Side-chain replacements in an antibody Fv modelled against a Veillonella CoA-binding domain-containing protein

A helical phenylalanine, flanked in sequence by charged residues, is the most distinctive feature of the site examined on this Veillonella CoA-binding domain-containing protein. All structures and effects on binding described here come from computation, not experiment.

Target sequence: MTPKEALTKKVWAVLGATGRKEKFGYKIYACLRDHGYTVYPVNPNVNEIDGATCYASLHDLPEVPEVVDFVVPEAVGLQALDDCKALGISVVWLQPGADKPAVVAKGKELGLEVIQDCVLVQI

Starting Fv: VH: QVQLVQSGAEVKKPGSSVKVSCKASGYNFNRGAISWVRQAPGQGLEYLGIIFIFADYTNYNEKFKGRVTITADKSTSTAYMELSSLRSEDTAVYYCARVEFSGYGGAGSMAVWGQGTMVTVSS VL: DVVMTQSPLSLPVTLGQPASISCRSSQSVVDELGIIHLYWFQQRPGQSPRRLIYEASKRDSGVPDRFSGSGSGTDFTLKISRVEAEDVGVYYCMQGDESPITFGQGTKLEIK

Predicted complex (target, then binder):
């Protein structure tokens, strides 16, 4: 699946979202939200971002996202890939820095569609 | 293997500008980030700023805002730092460093450093 | 700016003996994902800095296991279990959570 094809999906989650506007977790979340996507921010240590509920995990989301955008370190990403598989989420978008070789390899091993790109560039 | 090779030493007069280059190899420069740090003789390390090349996004230490410009050329895998209105206290070794970031951000881990470029400002 | 304070600033050590360097930050350097943005660098005489430790306690590739980092929040320690001659240099802690990135003053390690 190409980045362009993935961007046709309407329901997203951003893993590693934050209210700290200087962080890419905010920039990615805000970019998707501002371009009309349904975007669920996910961060276990954040309660809300710009007035929207931030969820503690992918398991807590009100619907299954079509794409999960990864803006997280390797250890968090490796764990979240198991969650994606278990939840039936087949498309994972790994932002620059979230796409360490082990994360890419595990996503492919699990049979997920792995995208290595940046939403800020491709949108 | 990741390598950062910087331009050679420079001697400058007060009031002029210097532009230091940093050529990267051995990794995907276009998806990465480069930070700049200086060290005055016998002194500690001082952060100047960062460029996230994939998004053409820069963040500067406010101490240098207005005098420092950080850019990158994706076609040559080269980052640049330009410091203007030079003073004698700008005499330092200037380093570039590859930032290994987690996607989430953090301003940098500075995993790999260039060899340094001595800039001497004297009348 | 986050102030990083190292102690001691000068550390003479006998070969084969342990060394310990403290670094304190003026605020937490732990982000909202629980990641600790505390790093340790070694600068040997005449060389560029080299990263030793990332995320407070994780050794970089090729760094000997005699180097260890620990701590959380605002209080961090770099330890060398047995100092060797090649360990001479200046050691810096750095926080990478808040812009601007800030470094400690440096600790100069010397062999007695």

Numbering is sequential along each chain. Binder residues are marked heavy or light, and unmarked residues belong to the target. Initially the phenylalanine, F24, meets heavy F52 and heavy F54 of CDR-H2, while acidic light-chain residues face R20 and K23. Each mutant is compared with the parent sequence, the best design up to that point.

Compared with the parent sequence, heavy S102H + light E32H shows a large predicted loss of affinity. In CDR-L1, light E32 hydrogen-bonds to T18, lies against R20 and V46, and bonds through its backbone to N45. The histidine keeps none of this, heavy H102 in CDR-H3 finds no lasting contact, and the pose shifts.

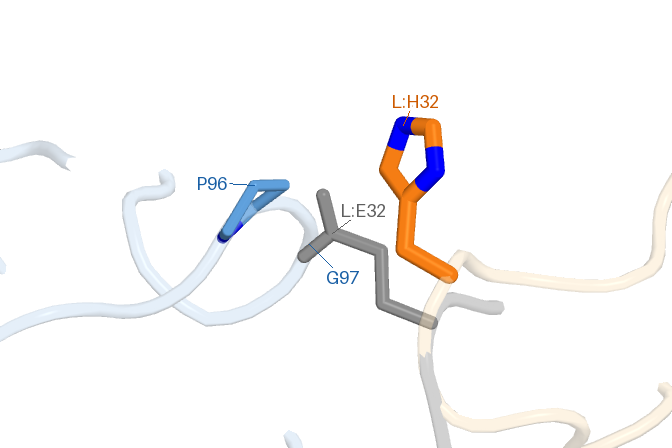
Light E32H near target P96 and G97, with the old binder superposed on the new pose (old side chain gray, new orange, target blue). Here and below, any dashes link polar atoms that lie close in one sampled model; the discussion ignores those that don't recur across predictions.

For heavy Y57L + heavy G105S, modelled association is favored over the parent sequence. In CDR-H2, the leucine rests on F24, a plausible nonpolar match, whereas the tyrosine lies against K27. In CDR-H3, the serine adds a hydrogen bond to K23. Either may outweigh the lost contact of heavy R31 with P96, and both replacements are carried forward.

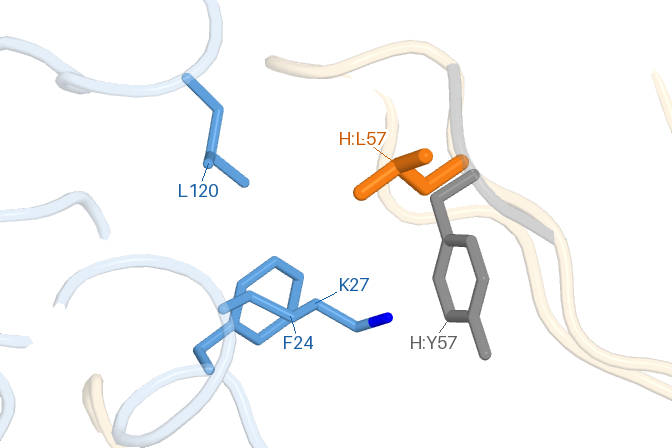
Heavy Y57L with target F24, K27 and L120.

When heavy F52Y + heavy L57I is introduced, predicted binding holds steady. Both new side chains still lean on F24, suggesting that this contact tolerates conservative replacement. The parent sequence is retained.

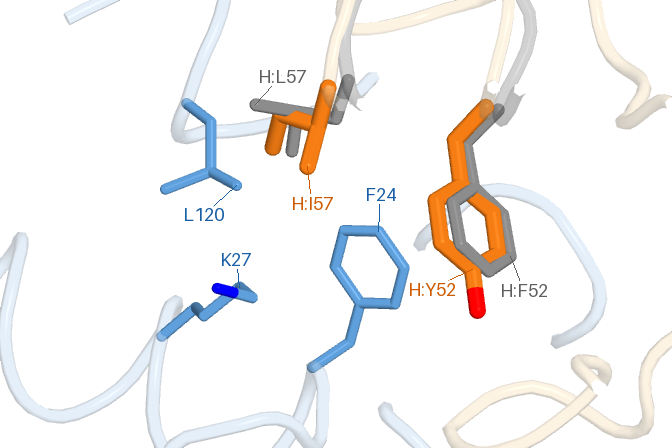
Heavy F52Y + heavy L57I with target F24, K27 and L120.

Next to the parent sequence, heavy A55L + light D97S is predicted to bind worse. The leucine gains contact with F24 and L120, but the CDR-L3 serine forfeits the aspartate's salt bridges to R20 and K23, keeping only a backbone hydrogen bond to K23. The lost charge pairing probably outweighs the added packing.

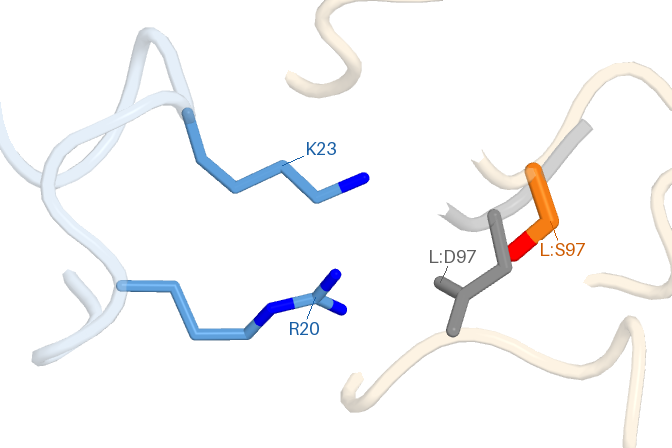
Light D97S with target R20 and K23.

The computed reading of heavy S102A + light E32I is a probable large loss of affinity. Isoleucine cannot reproduce the glutamate's hydrogen bond to T18, but the complex is not reliably placed, so its contacts offer no explanation.

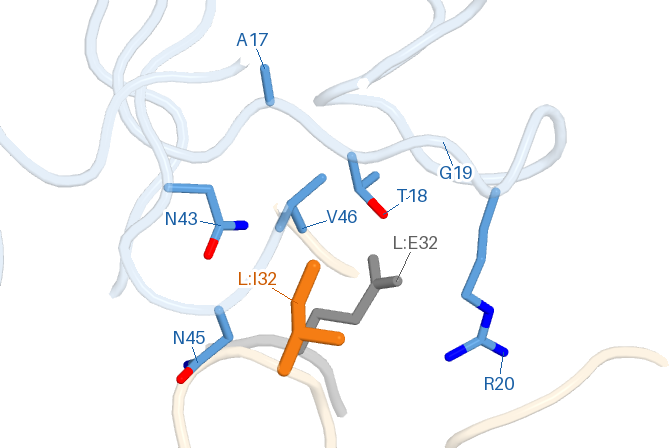
Light E32I with target T18, R20, N45 and V46.

Relative to the parent sequence, heavy F101Y + light E32V shows a large drop in predicted affinity. The CDR-H3 tyrosine keeps F24 but gives up P96, G97 and a backbone hydrogen bond to K100. The valine retains only the backbone bond to N45. Both chains lose contacts, so either replacement may be responsible.

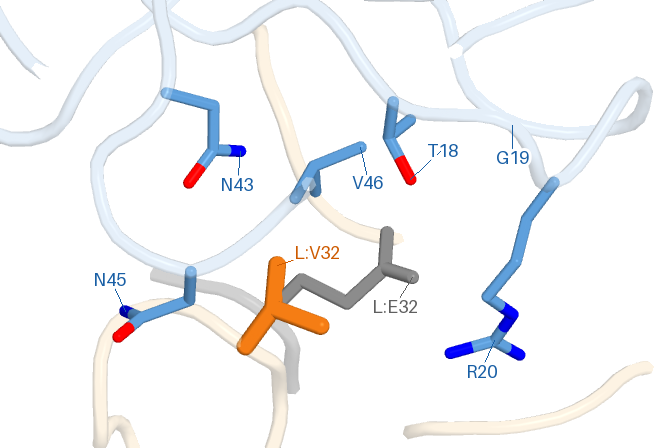
Light E32V with target T18, R20, N45 and V46.

For heavy F54L + heavy G103L, modelled association is strongly disfavored. The ring of heavy F54 spans F24, P96 and C118, whereas its replacement reaches only V121. Heavy G103 lies close to the target loops around V72 and P96, where there may be no room for a leucine.

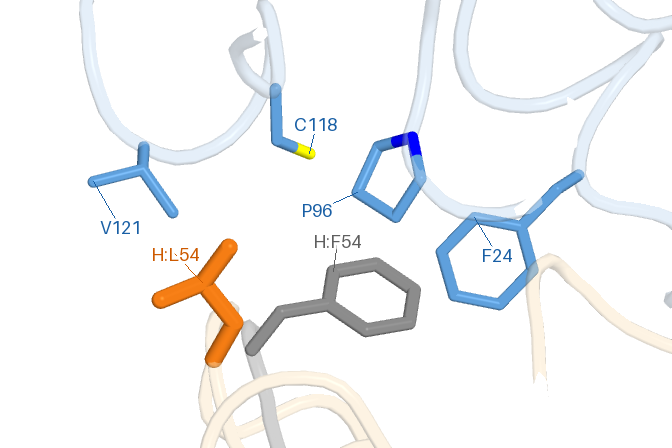
Heavy F54L with target F24, P96, C118 and V121.

When heavy S105T + light E32F enters the parent sequence, predicted binding declines sharply. The threonine loses the serine's hydrogen bond to K23. The phenylalanine settles against G16 and N43 but leaves T18, R20 and V46, and this new packing apparently cannot repay the missing polar contacts.

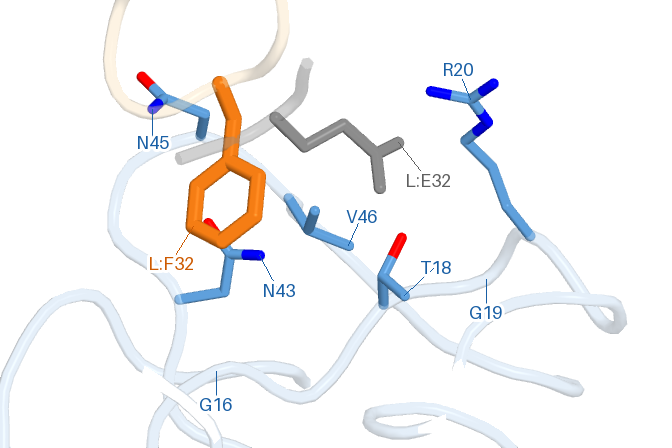
Light E32F with target G16, T18, R20 and N43.

Beside the parent sequence, heavy Y104S + heavy G106D is expected to bind better. Heavy Y104 touches T18 and K23 and bonds to the backbone of F24, while the smaller serine meets V71. The aspartate takes over the bond to that backbone and lies against K23 and F24, where the lysine's charge may suit it. Heavy S105 also gains F24 packing and a main-chain bond with P96. Both replacements are kept.

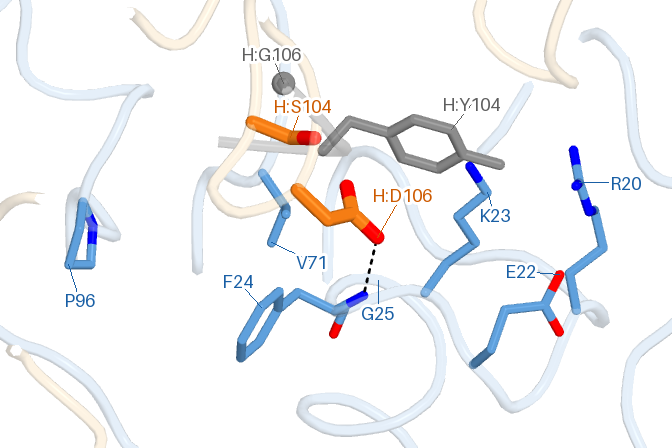
Heavy Y104S + heavy G106D with target K23, F24, V71 and P96.

For heavy S105R + light I35V, the prediction is a likely large loss of affinity. The arginine abandons the serine's contacts with F24 and P96, and heavy D106 loses its hydrogen bond to F24. In CDR-L1, the shorter valine only grazes P73.

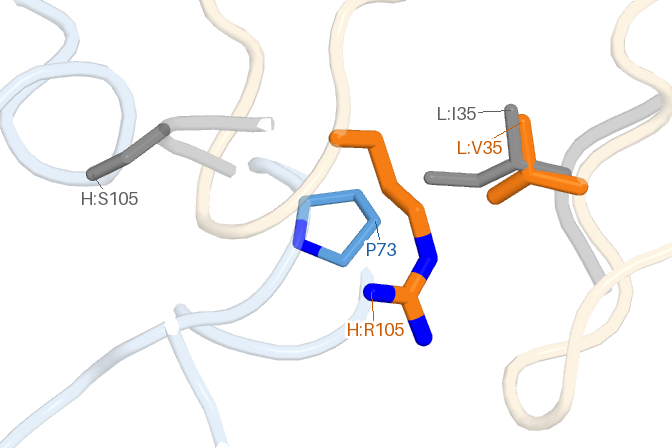
Heavy S105R + light I35V near target P73, with the old binder superposed on the new pose.

In comparison with the parent sequence, heavy D106R + light D31W shows a large computed loss of affinity. No dependable structure emerges, so an explanation must rest on chemistry alone: removing acidic groups and adding a positive charge near R20 and K23 is plausibly repulsive.

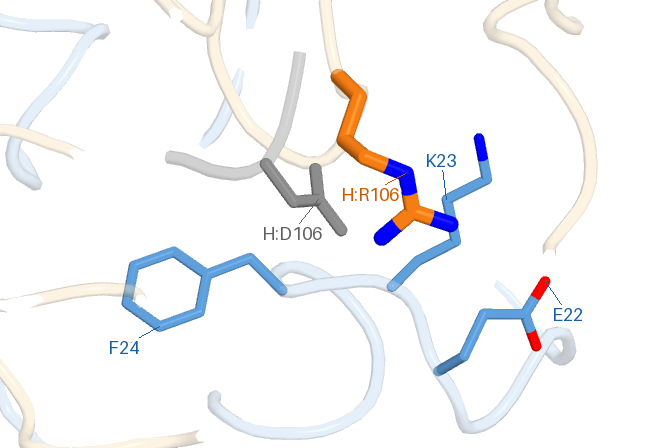
Heavy D106R with target E22, K23 and F24.

For heavy S105R + light L33I, predicted association is heavily disfavored. The CDR-L1 isoleucine keeps P73 but loses V72, while the arginine merely brushes K23. Heavy D106 loses its bond to F24 in both mutants carrying heavy R105, suggesting that this long, basic side chain disturbs the loop.

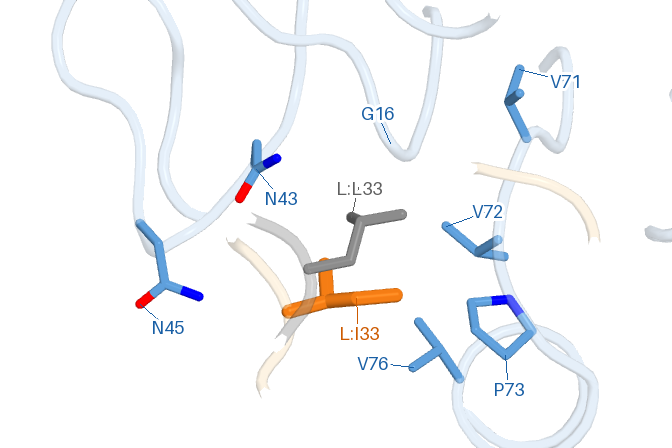
Light L33I with target G16, V72 and P73.

When heavy F101L + light S99Y is introduced, modelled binding improves. The leucine exchanges contact with G97 for P96 and preserves the backbone bond to K100. The CDR-L3 tyrosine reaches E22, where the serine has no stable partner. Heavy S104 leaves V71, and heavy S105 now bonds to the P96 backbone through its side chain instead of its main chain. The tyrosine's reach may help, though its effect is not isolated. Both replacements join the parent sequence.

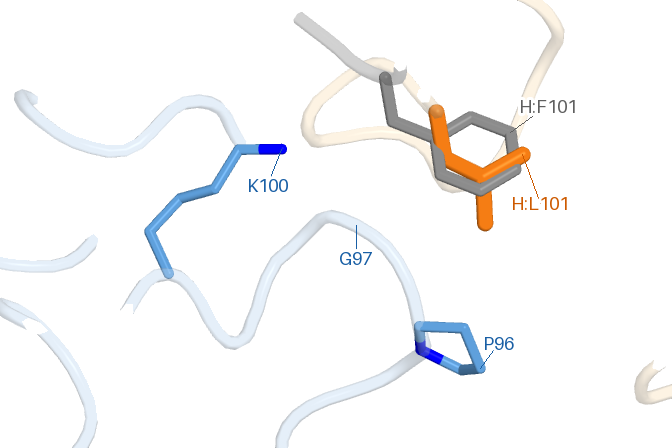
Heavy F101L with target P96, G97 and K100.

Next to the parent sequence, light L33S + light E98Q is computed to bind worse. The serine retains P73 but loses G16 and V72, and the neutral glutamine cannot maintain the salt bridge from CDR-L3 to R20. Both nonpolar and electrostatic losses may contribute.

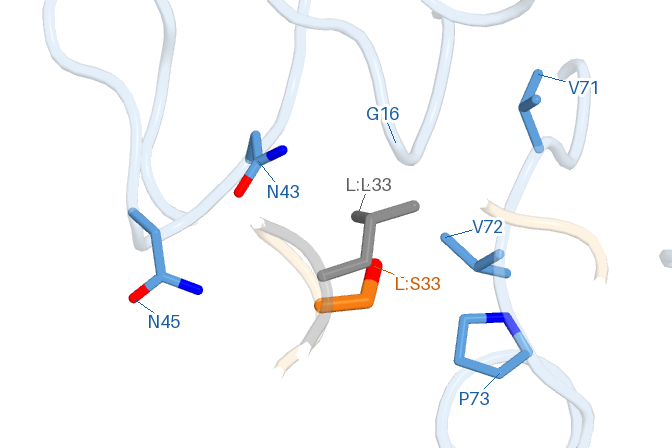
Light L33S with target G16, V72 and P73.

The modelled reading of heavy S104T + heavy D106Y is a probable loss of affinity. Both new side chains rest on K23, but the aspartate's packing and hydrogen bond with F24 disappear, as does a main-chain bond between heavy G103 and V72. The bulkier pair seems to seat CDR-H3 less well.

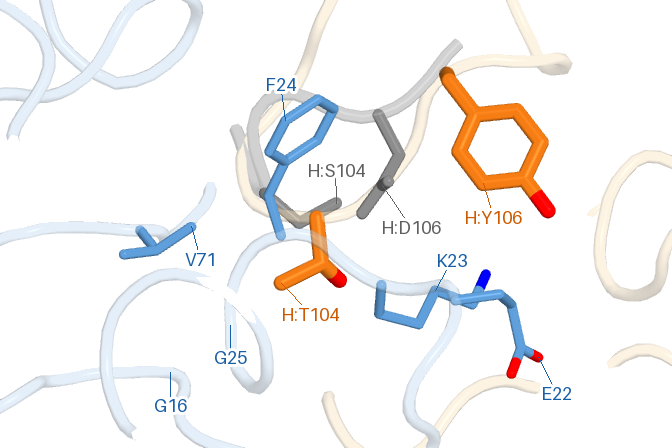
Heavy S104T + heavy D106Y with target K23, F24, G25 and V71.

Compared with the parent sequence, heavy R31H + light I35M shows essentially no change in predicted affinity. In CDR-H1, the histidine trades a salt bridge to D99 for a hydrogen bond and adds contact with P96. The methionine only skims P73, which heavy S104 now meets, and heavy S105 loses F24 and P96. Gains and losses apparently cancel, and neither replacement is adopted.

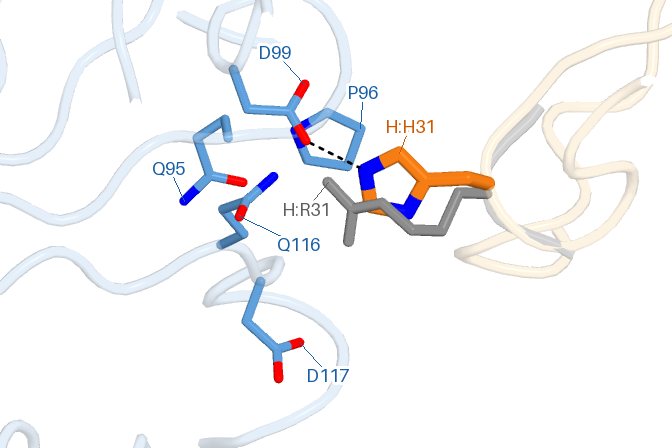
Heavy R31H with target Q95, P96 and D99.

For light L33Y + light Y99F, computed association is disfavored. Light Y33 hydrogen-bonds to the G16 backbone and extends its packing to N43, P44 and V76. However, light F99 loses E22, suggesting a role for the missing hydroxyl, and CDR-H3 rearranges, with heavy G103 switching its main-chain bond from V72 to G97. Richer contacts at one position need not improve the whole interface.

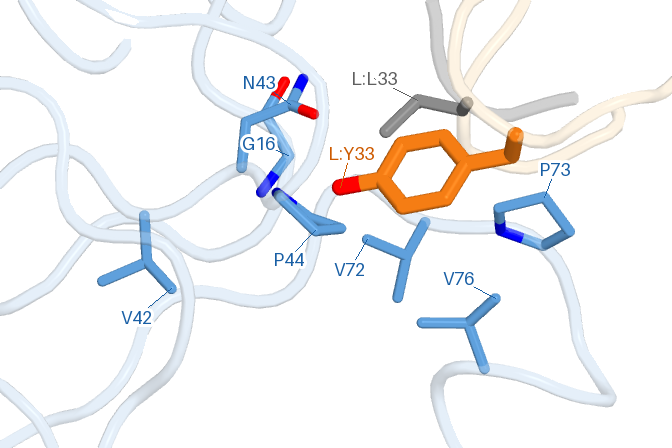
Light L33Y with target G16, N43, P44, V72, P73 and V76.

The best design overall carries heavy Y57L + heavy F101L + heavy Y104S + heavy G105S + heavy G106D + light S99Y. It is predicted to bind far better than the starting Fv, and its interface is modelled with confidence.

Final Fv: VH: QVQLVQSGAEVKKPGSSVKVSCKASGYNFNRGAISWVRQAPGQGLEYLGIIFIFADLTNYNEKFKGRVTITADKSTSTAYMELSSLRSEDTAVYYCARVELSGSSDAGSMAVWGQGTMVTVSS VL: DVVMTQSPLSLPVTLGQPASISCRSSQSVVDELGIIHLYWFQQRPGQSPRRLIYEASKRDSGVPDRFSGSGSGTDFTLKISRVEAEDVGVYYCMQGDEYPITFGQGTKLEIK

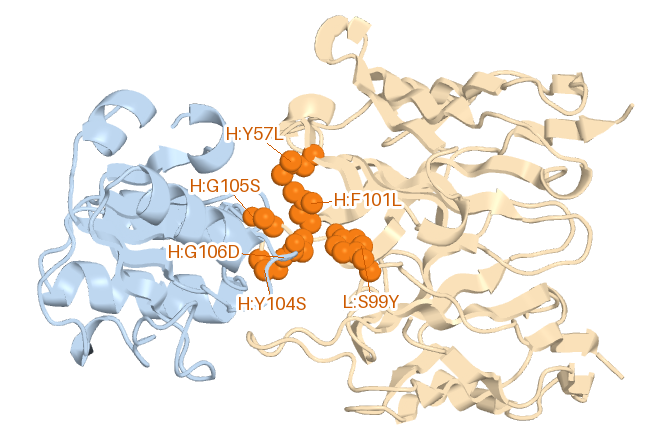
The final complex, with the target pale blue, the binder pale orange and side chains that differ from the start as orange spheres.

Because the replacements come in pairs, preferences at single positions remain inferences. Around F24, the predictions favor nonpolar cover: aromatic rings at heavy 52 and heavy 54, and leucine or isoleucine at heavy 57. In CDR-H3, they favor leucine at heavy 101 against P96, small residues from heavy 103 to heavy 105, and aspartate at heavy 106 bonded to the F24 backbone. The basic patch of R20 and K23 is best served by the acids light E32, light D97 and light E98, with light L33 covering V72 and P73 and light Y99 reaching E22. Heavy 31 and light 35 allow some variation. The predictions argue against removing those acids, placing arginine or other bulky residues at heavy 105 or heavy 106, and trading established polar contacts for extra nonpolar surface.